# A nanobody against a DUF4258 domain protein

The binder covers a surface of helices, strands and loops, where exposed nonpolar side chains lie among lysines, histidines and glutamates. The target is a DUF4258 domain-containing protein from unclassified Candidatus Omnitrophota, and the sequence may be just one domain of it. Every structure and outcome here comes from computation, not experiment.

Target: MVLKFEPWGDDPIFEWDEHNQEKIWIHGIRDFEAEECFENKHFVVPHPKAKSQPEKYRDRFIVRGITEGGRKLLVVVQHKAGTTVRVITAWEE

Starting nanobody: QVQLVESGGGLVQAGGSLRLSCAASGFTDDLDDTAWYRQAPGKEREWVAAISEDGIFTKYADSVKGRFTISRDNAKNTVYLQMNSLKPEDTAVYYCYVYQGGRYWGQGTQVTVSA

A model of the two together, with the target as the first chain:
Amino acid sequence: MVLKFEPWGDDPIFEWDEHNQEKIWIHGIRDFEAEECFENKHFVVPHPKAKSQPEKYRDRFIVRGITEGGRKLLVVVQHKAGTTVRVITAWEE
Amino acid sequence: QVQLVESGGGLVQAGGSLRLSCAASGFTDDLDDTAWYRQAPGKEREWVAAISEDGIFTKYADSVKGRFTISRDNAKNTVYLQMNSLKPEDTAVYYCYVYQGGRYWGQGTQVTVSA
């Protein structure tokens, strides 16, 4: 189910720390590449486990987008307060 | 004391199957995104497959696509690698890896595929 409106709005603020940067680096993805997916062509769906495990997944979403370099990414995010998002993990398709 | 323990390796003839397990202990949460690597004698460790913490994303090295399947059981905090249609070039020590408050490798399990 593709969302019509993204919960974080048009200009999200990204929460990065060593932990989530290292996690996506394991998959060969830099923090700026994950952010590019929000600015380029993309779509957003609720996390598939949002209903079955809402305590963990109700505020999580999957962003399917494209980096400036043309890489197709799947970015799992947590919507925090307001426009803030935290990248949980990211994978190249 | 956090650790990953691989098991399920062994000697098998070409065309055979093995199922590897990576059991996690000492972690307070579900095992995070987990990968399998392998290392053959005289070669560098190479990535084989990965699975996301939530189990919905998997990815495979081209050399194993269609033959290997990664899966997980979060109730048992275990990640599996089902290896079918094994070839002699799959012979290696197989390691699981996770980044979860640090970098953790298992001890490895030997897989030997005879012609």

Numbering runs sequentially along each chain rather than by an antibody scheme. All mutations are in the binder, and each mutant is compared with the working design, the best so far. Initially, the binder's CDR1 loop meets target K23 and H27, CDR2 spans target H47 to W91, and CDR3 lies against the helix carrying target E22 and I26.

## CDR1 and CDR2 around target W91

Q: What happens with D33->I, A50->V and D54->Y together?

A: The mutant ranks far worse, with no reliable pose. Binder D33 originally hydrogen-bonds to target H27 and T89, binder D54 to target H47, and binder A50 rests on target W91. Lost polar bonds or added bulk could be responsible.

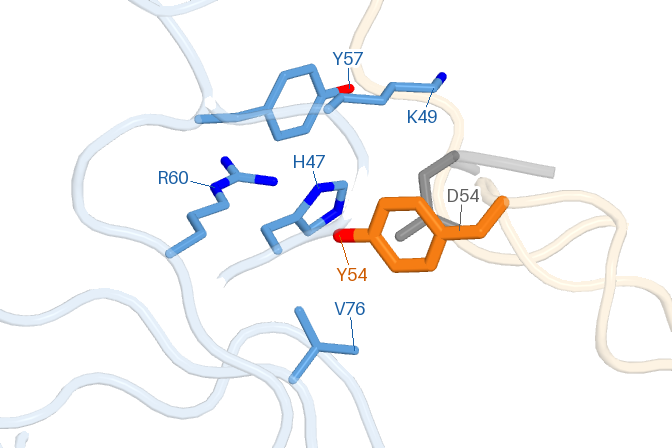
D54->Y near target H47, K49 and Y57, with the old side chain gray, the new one orange and target residues blue. Throughout, dashed lines are the polar contacts of just the one model drawn; the text counts only contacts that most of the models share.

Q: What does D33->Y do alone?

A: It is predicted to weaken binding greatly, and the placement becomes uncertain. The aspartate fits against target K23 and W91 while bonding to H27 and T89, a polar niche probably too tight for a ring.

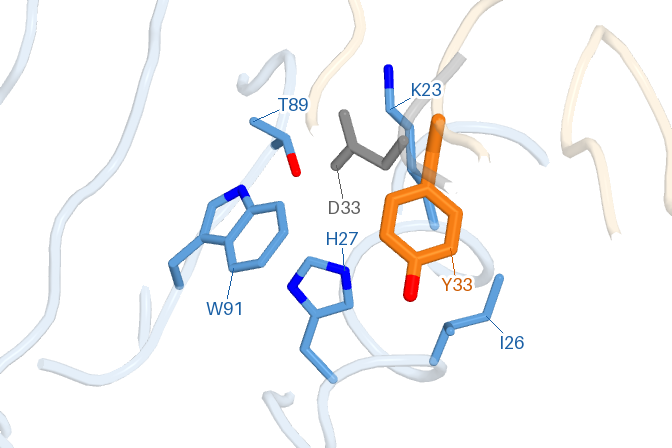
D33->Y among target K23, H27, T89 and W91.

Q: How does F57->L fare in CDR2?

A: The ranking is essentially unchanged, so the starting design stays. Phenylalanine touches target I62, L74, V76 and W91. Leucine keeps only L74 and W91, while binder I56 picks up target I62 and H47. An aromatic ring seems dispensable on this hydrophobic patch.

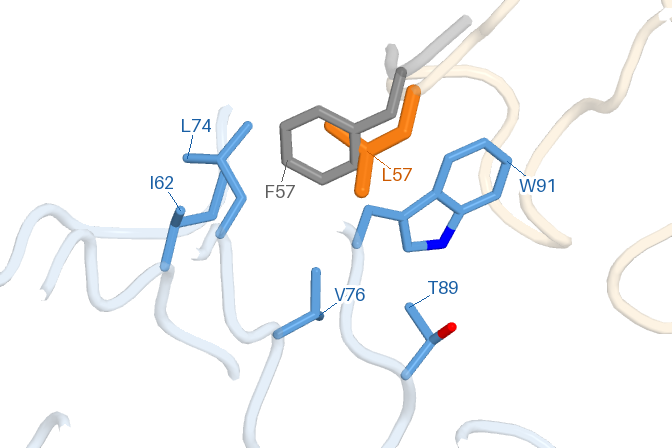
F57->L beside target I62, L74, V76 and W91.

## CDR3 and CDR1 along the target helix

Q: What about F57->G with Y99->L?

A: The pair underperforms in silico and yields no dependable pose. Glycine removes the side chain covering the hydrophobic patch, while leucine replaces a CDR3 ring lying on target H19, E22 and I26. Either could contribute.

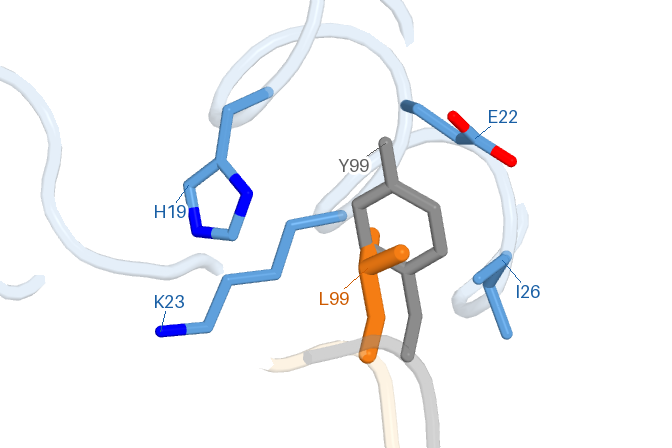
Y99->L facing target H19, E22, K23 and I26.

Q: How do D32->E and Y99->F compare?

A: They rank better, and both enter the working design. Binder E32 keeps the salt bridge to target K23 and, being longer, also hydrogen-bonds to H19. Binder F99 retains the tyrosine's contacts and adds target K23. Elsewhere, binder D33 gains a hydrogen bond to target W91. The two mutations' shares cannot be separated.

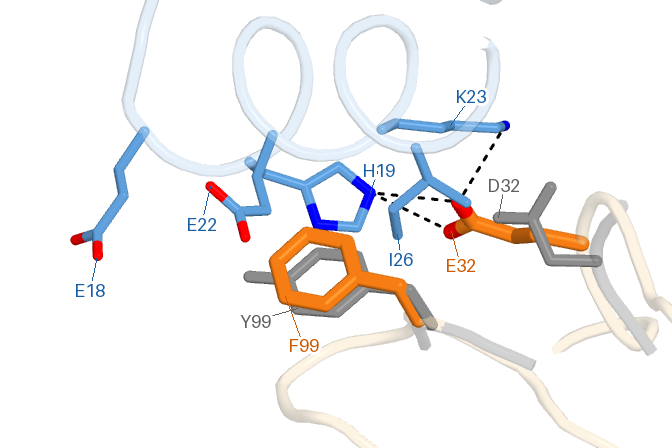
D32->E and Y99->F along target H19, E22, K23 and I26.

Q: What follows from E32->N with Y97->F?

A: Predicted binding holds about level, and neither is kept. Asparagine trades the salt bridge with target K23 for a hydrogen bond and loses H19. In CDR3, phenylalanine rests on target I26 as tyrosine does. Both could be neutral, or their effects could cancel.

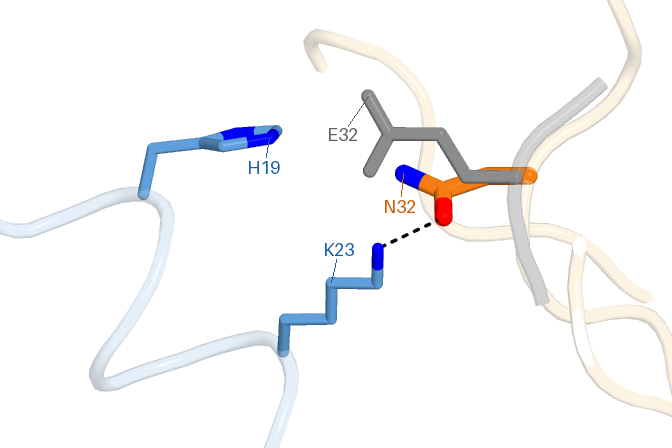
E32->N next to target H19 and K23.

## CDR2 and its flanking contacts

Q: What is the effect of E32->V and E53->Y?

A: They are expected to reduce affinity sharply, and no trustworthy pose emerges. Binder E32 pairs with target K23, and binder E53 with target K56. Neither replacement can form a salt bridge, which plausibly matters beside these lysines.

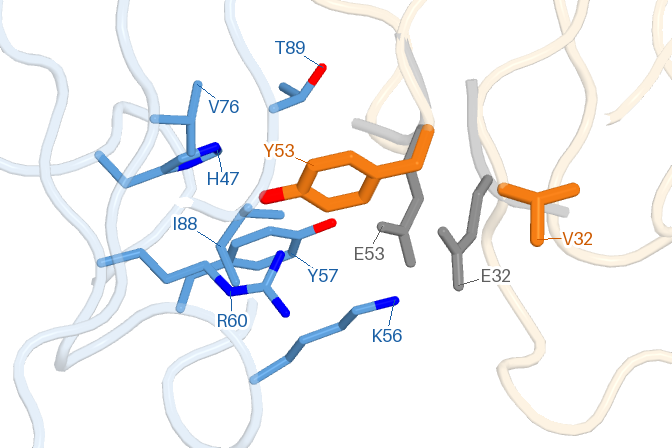
E32->V and E53->Y overlaid on the earlier pose, with target K56, Y57 and R60.

Q: How does D54->L perform?

A: It ranks worse, and the binder shifts. Aspartate hydrogen-bonds to target H47, makes a backbone hydrogen bond with K49 and touches Y57, whereas leucine meets only P48. New salt bridges form in CDR1, but binder E32 and D33 lose their bonds to target H19 and H27. D54 appears to hold the binder in register.

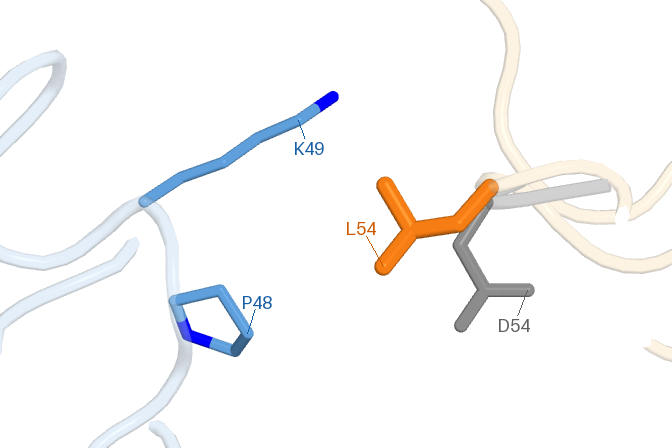
D54->L near target P48 and K49, with the old binder overlaid on the new pose.

Q: What comes of combining I56->T, F57->L and Y97->Q?

A: The mutant underperforms badly in silico, without a settled pose. Leucine at 57 is tolerated alone in the starting design, so suspicion falls on the polar replacements. These may strip nonpolar cover from target P48, under binder I56, and target I26, under binder Y97.

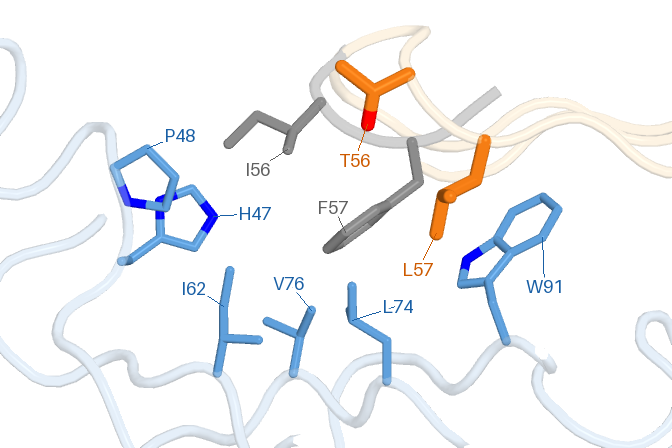
I56->T and F57->L near target P48, L74 and W91.

Q: And D33->Y, S52->L and K59->R?

A: Binding is predicted to weaken greatly, with the pose unresolved. All three original residues touch target W91. D33->Y has a similar effect alone, so this says little about the other two.

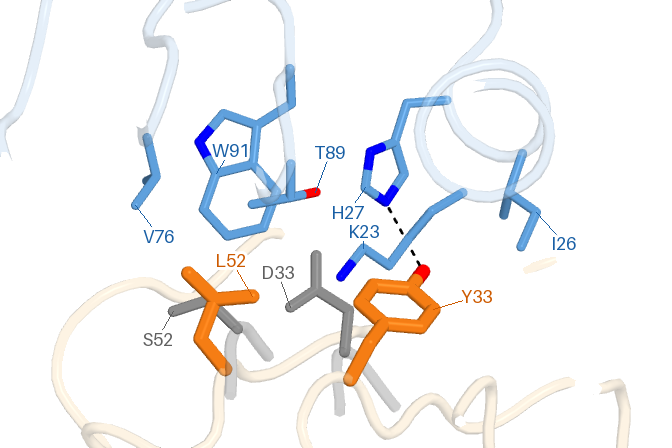
D33->Y and S52->L around target H27, T89 and W91.

Q: Where do E32->Y, A50->Y and D54->H rank?

A: They rank far worse and give no credible placement. The mutant gives up the acids facing target K23 and H47, and puts a large ring where alanine meets target W91. Crowding and lost polar bonds are both plausible causes.

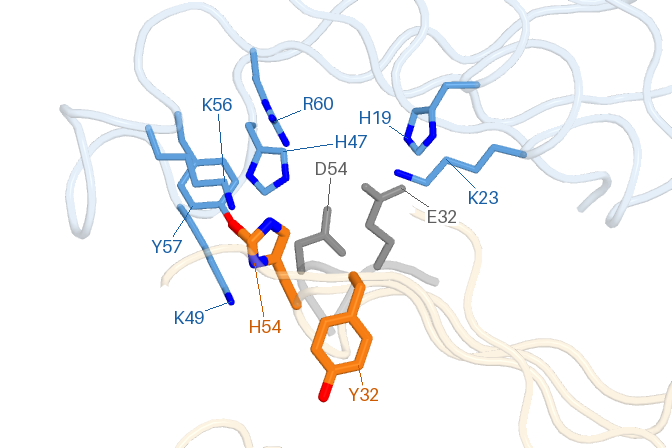
E32->Y and D54->H with target H19, K23, H47 and K49.

## The contacts at target I26 and L74

Q: What does F99->L change?

A: The ranking barely moves, and F99 stays. Leucine loses target H19 but still lies on E22, K23 and I26, so nonpolar bulk seems sufficient here. This points to glycine as the likelier problem in the earlier F57->G, Y99->L pair.

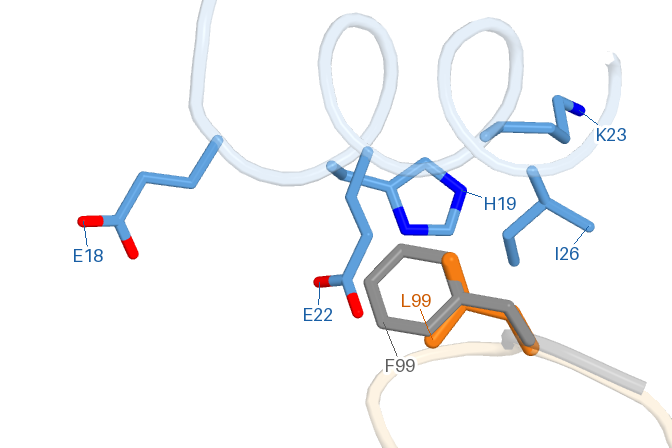
F99->L against target H19, E22, K23 and I26.

Q: How does the patch respond to F57->R?

A: A large loss of affinity is expected, and the model finds no convincing pose. Arginine would bring a charge onto target I62, L74, V76 and W91, where shedding its water is probably costly.

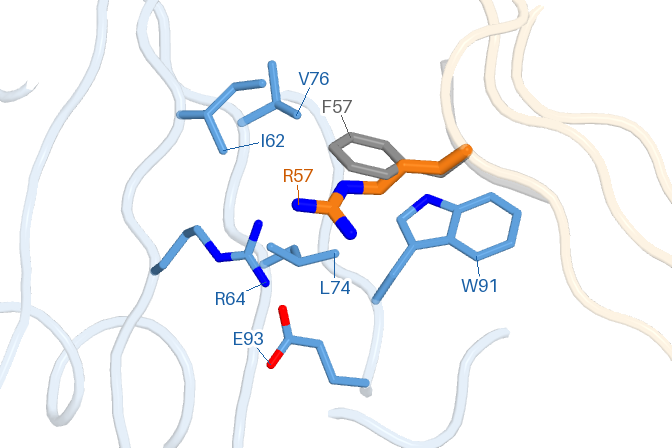
F57->R overlaid on the earlier pose, near target I62, R64, L74 and W91.

## The acids facing target K56

Q: What does D30->W do in CDR1?

A: It underperforms in silico. In the working design, binder D30 forms a salt bridge with target K56. Tryptophan still touches that lysine, but packing apparently cannot replace the charge pair.

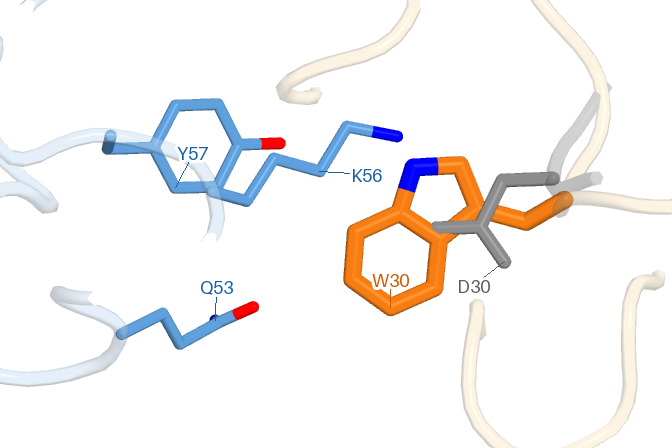
D30->W beside target Q53, K56 and Y57.

Q: What about E53->Q in CDR2?

A: This mutation is predicted to weaken binding. The salt bridge to target K56 disappears, and glutamine finds no lasting partner. Binder D33 also loses its hydrogen bond to target W91. Since the two side chains are similar in size, charge is probably what counts.

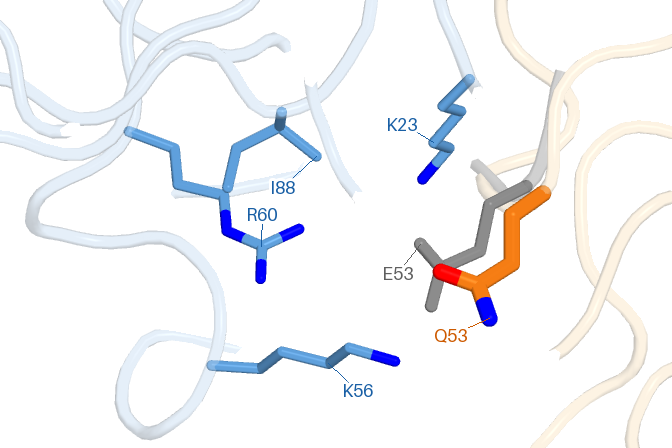
E53->Q near target K56 and R60.

## Packing on target W91 and I26

Q: How do S52->A, F57->I and K59->R fare together?

A: They outperform the working design by a wide margin in silico, and all are carried forward. Binder A52 stays on target W91, and binder I57 keeps target L74 and W91 while releasing I62 and V76. Binder R59 preserves lysine's contact with target W91 and its hydrogen bond to the E92 backbone, and adds a salt bridge to E93.

That bridge is a plausible contributor, but no mutant isolates it. The gain comes even though binder D33 loses hydrogen bonds to target H27 and W91.

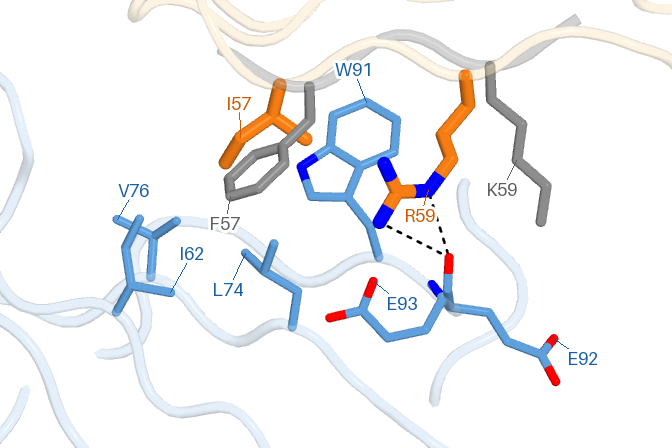
F57->I and K59->R by target L74, W91, E92 and E93.

Q: What does Y97->F do on its own?

A: It is expected to enhance affinity and joins the working design. Both rings rest on target I26, and binder R103 now touches I26 too. Dropping the hydroxyl may suit this nonpolar spot. The earlier level result could reflect a cost from E32->N or the different background.

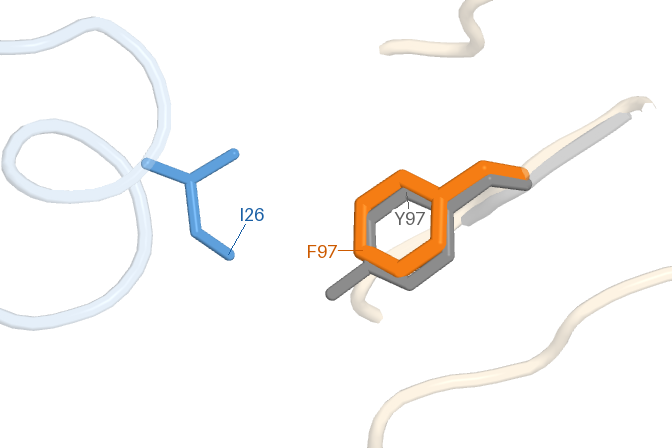
Y97->F against target I26.

Q: What results from A52->T?

A: The mutant ranks worse, so alanine stays. Threonine still touches target W91, but binder D33 rearranges its contacts and binder R59 loses its salt bridge to target E93. The branched side chain may crowd its neighbours.

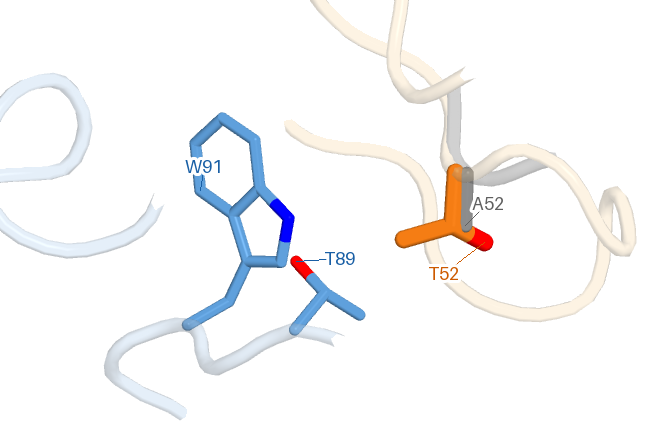
A52->T beside target T89 and W91.

Q: How about I56->Y, I57->F and F99->K?

A: A steep drop in binding is predicted, with no clear pose. Tyrosine enlarges the residue on target P48 and K49, and phenylalanine restores a ring that earlier designs accommodate. Lysine brings positive charge beside target K23 and I26, making it a reasonable but unproven suspect.

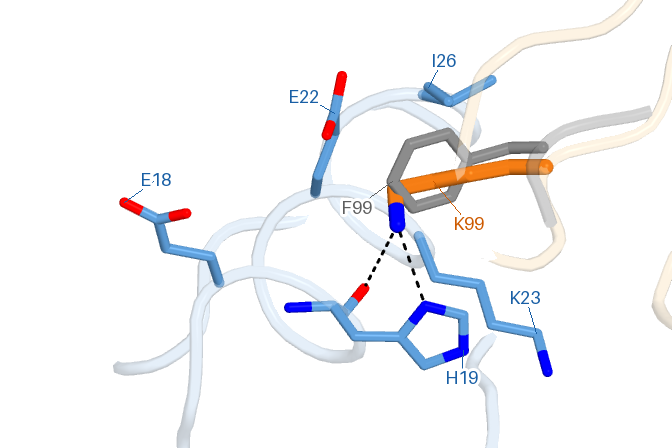
F99->K facing target H19, E22, K23 and I26.

## The whole interface

The best design carries D32->E, S52->A, F57->I, K59->R, Y97->F and Y99->F. It ranks far better than the start, and its interface is predicted with confidence.

Final nanobody: QVQLVESGGGLVQAGGSLRLSCAASGFTDDLEDTAWYRQAPGKEREWVAAIAEDGIITRYADSVKGRFTISRDNAKNTVYLQMNSLKPEDTAVYYCFVFQGGRYWGQGTQVTVSA

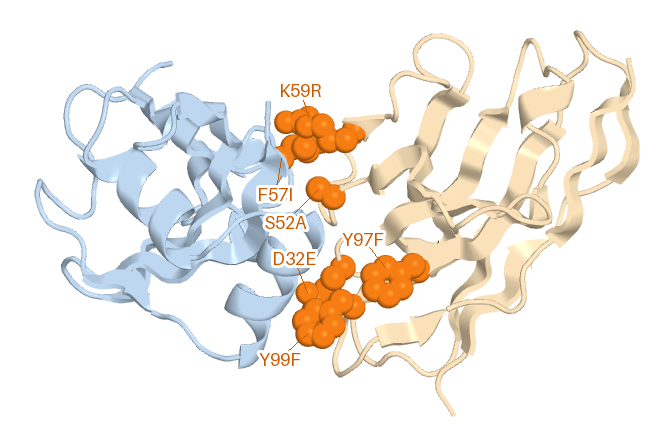
The final complex, with the target pale blue, the binder pale orange and side chains that differ from the start as orange spheres.

Q: What does this target want from a binder?

A: The predictions favor nonpolar packing bordered by matched charges. Around target W91, they favor small residues at binder positions 50 and 52, and a hydrophobic one at 57 that also reaches target L74. Target I26 suits phenylalanine at binder 97 and phenylalanine or leucine at 99, while binder I56 covers target P48.

On the polar side, they favor binder D30 and E53 facing target K56, D33 bonding to target T89, and D54 bonding to target H47. Binder E32 at target K23 and R59 at target E93 also fit, though their support comes from combined mutations.

The models argue against neutralizing the acids at binder 30, 53 and 54, placing a bulky ring at 33, branching at 52, or putting positive charge at 57. Glycine at 57 and lysine at 99 also look unfavorable, though neither is tested alone.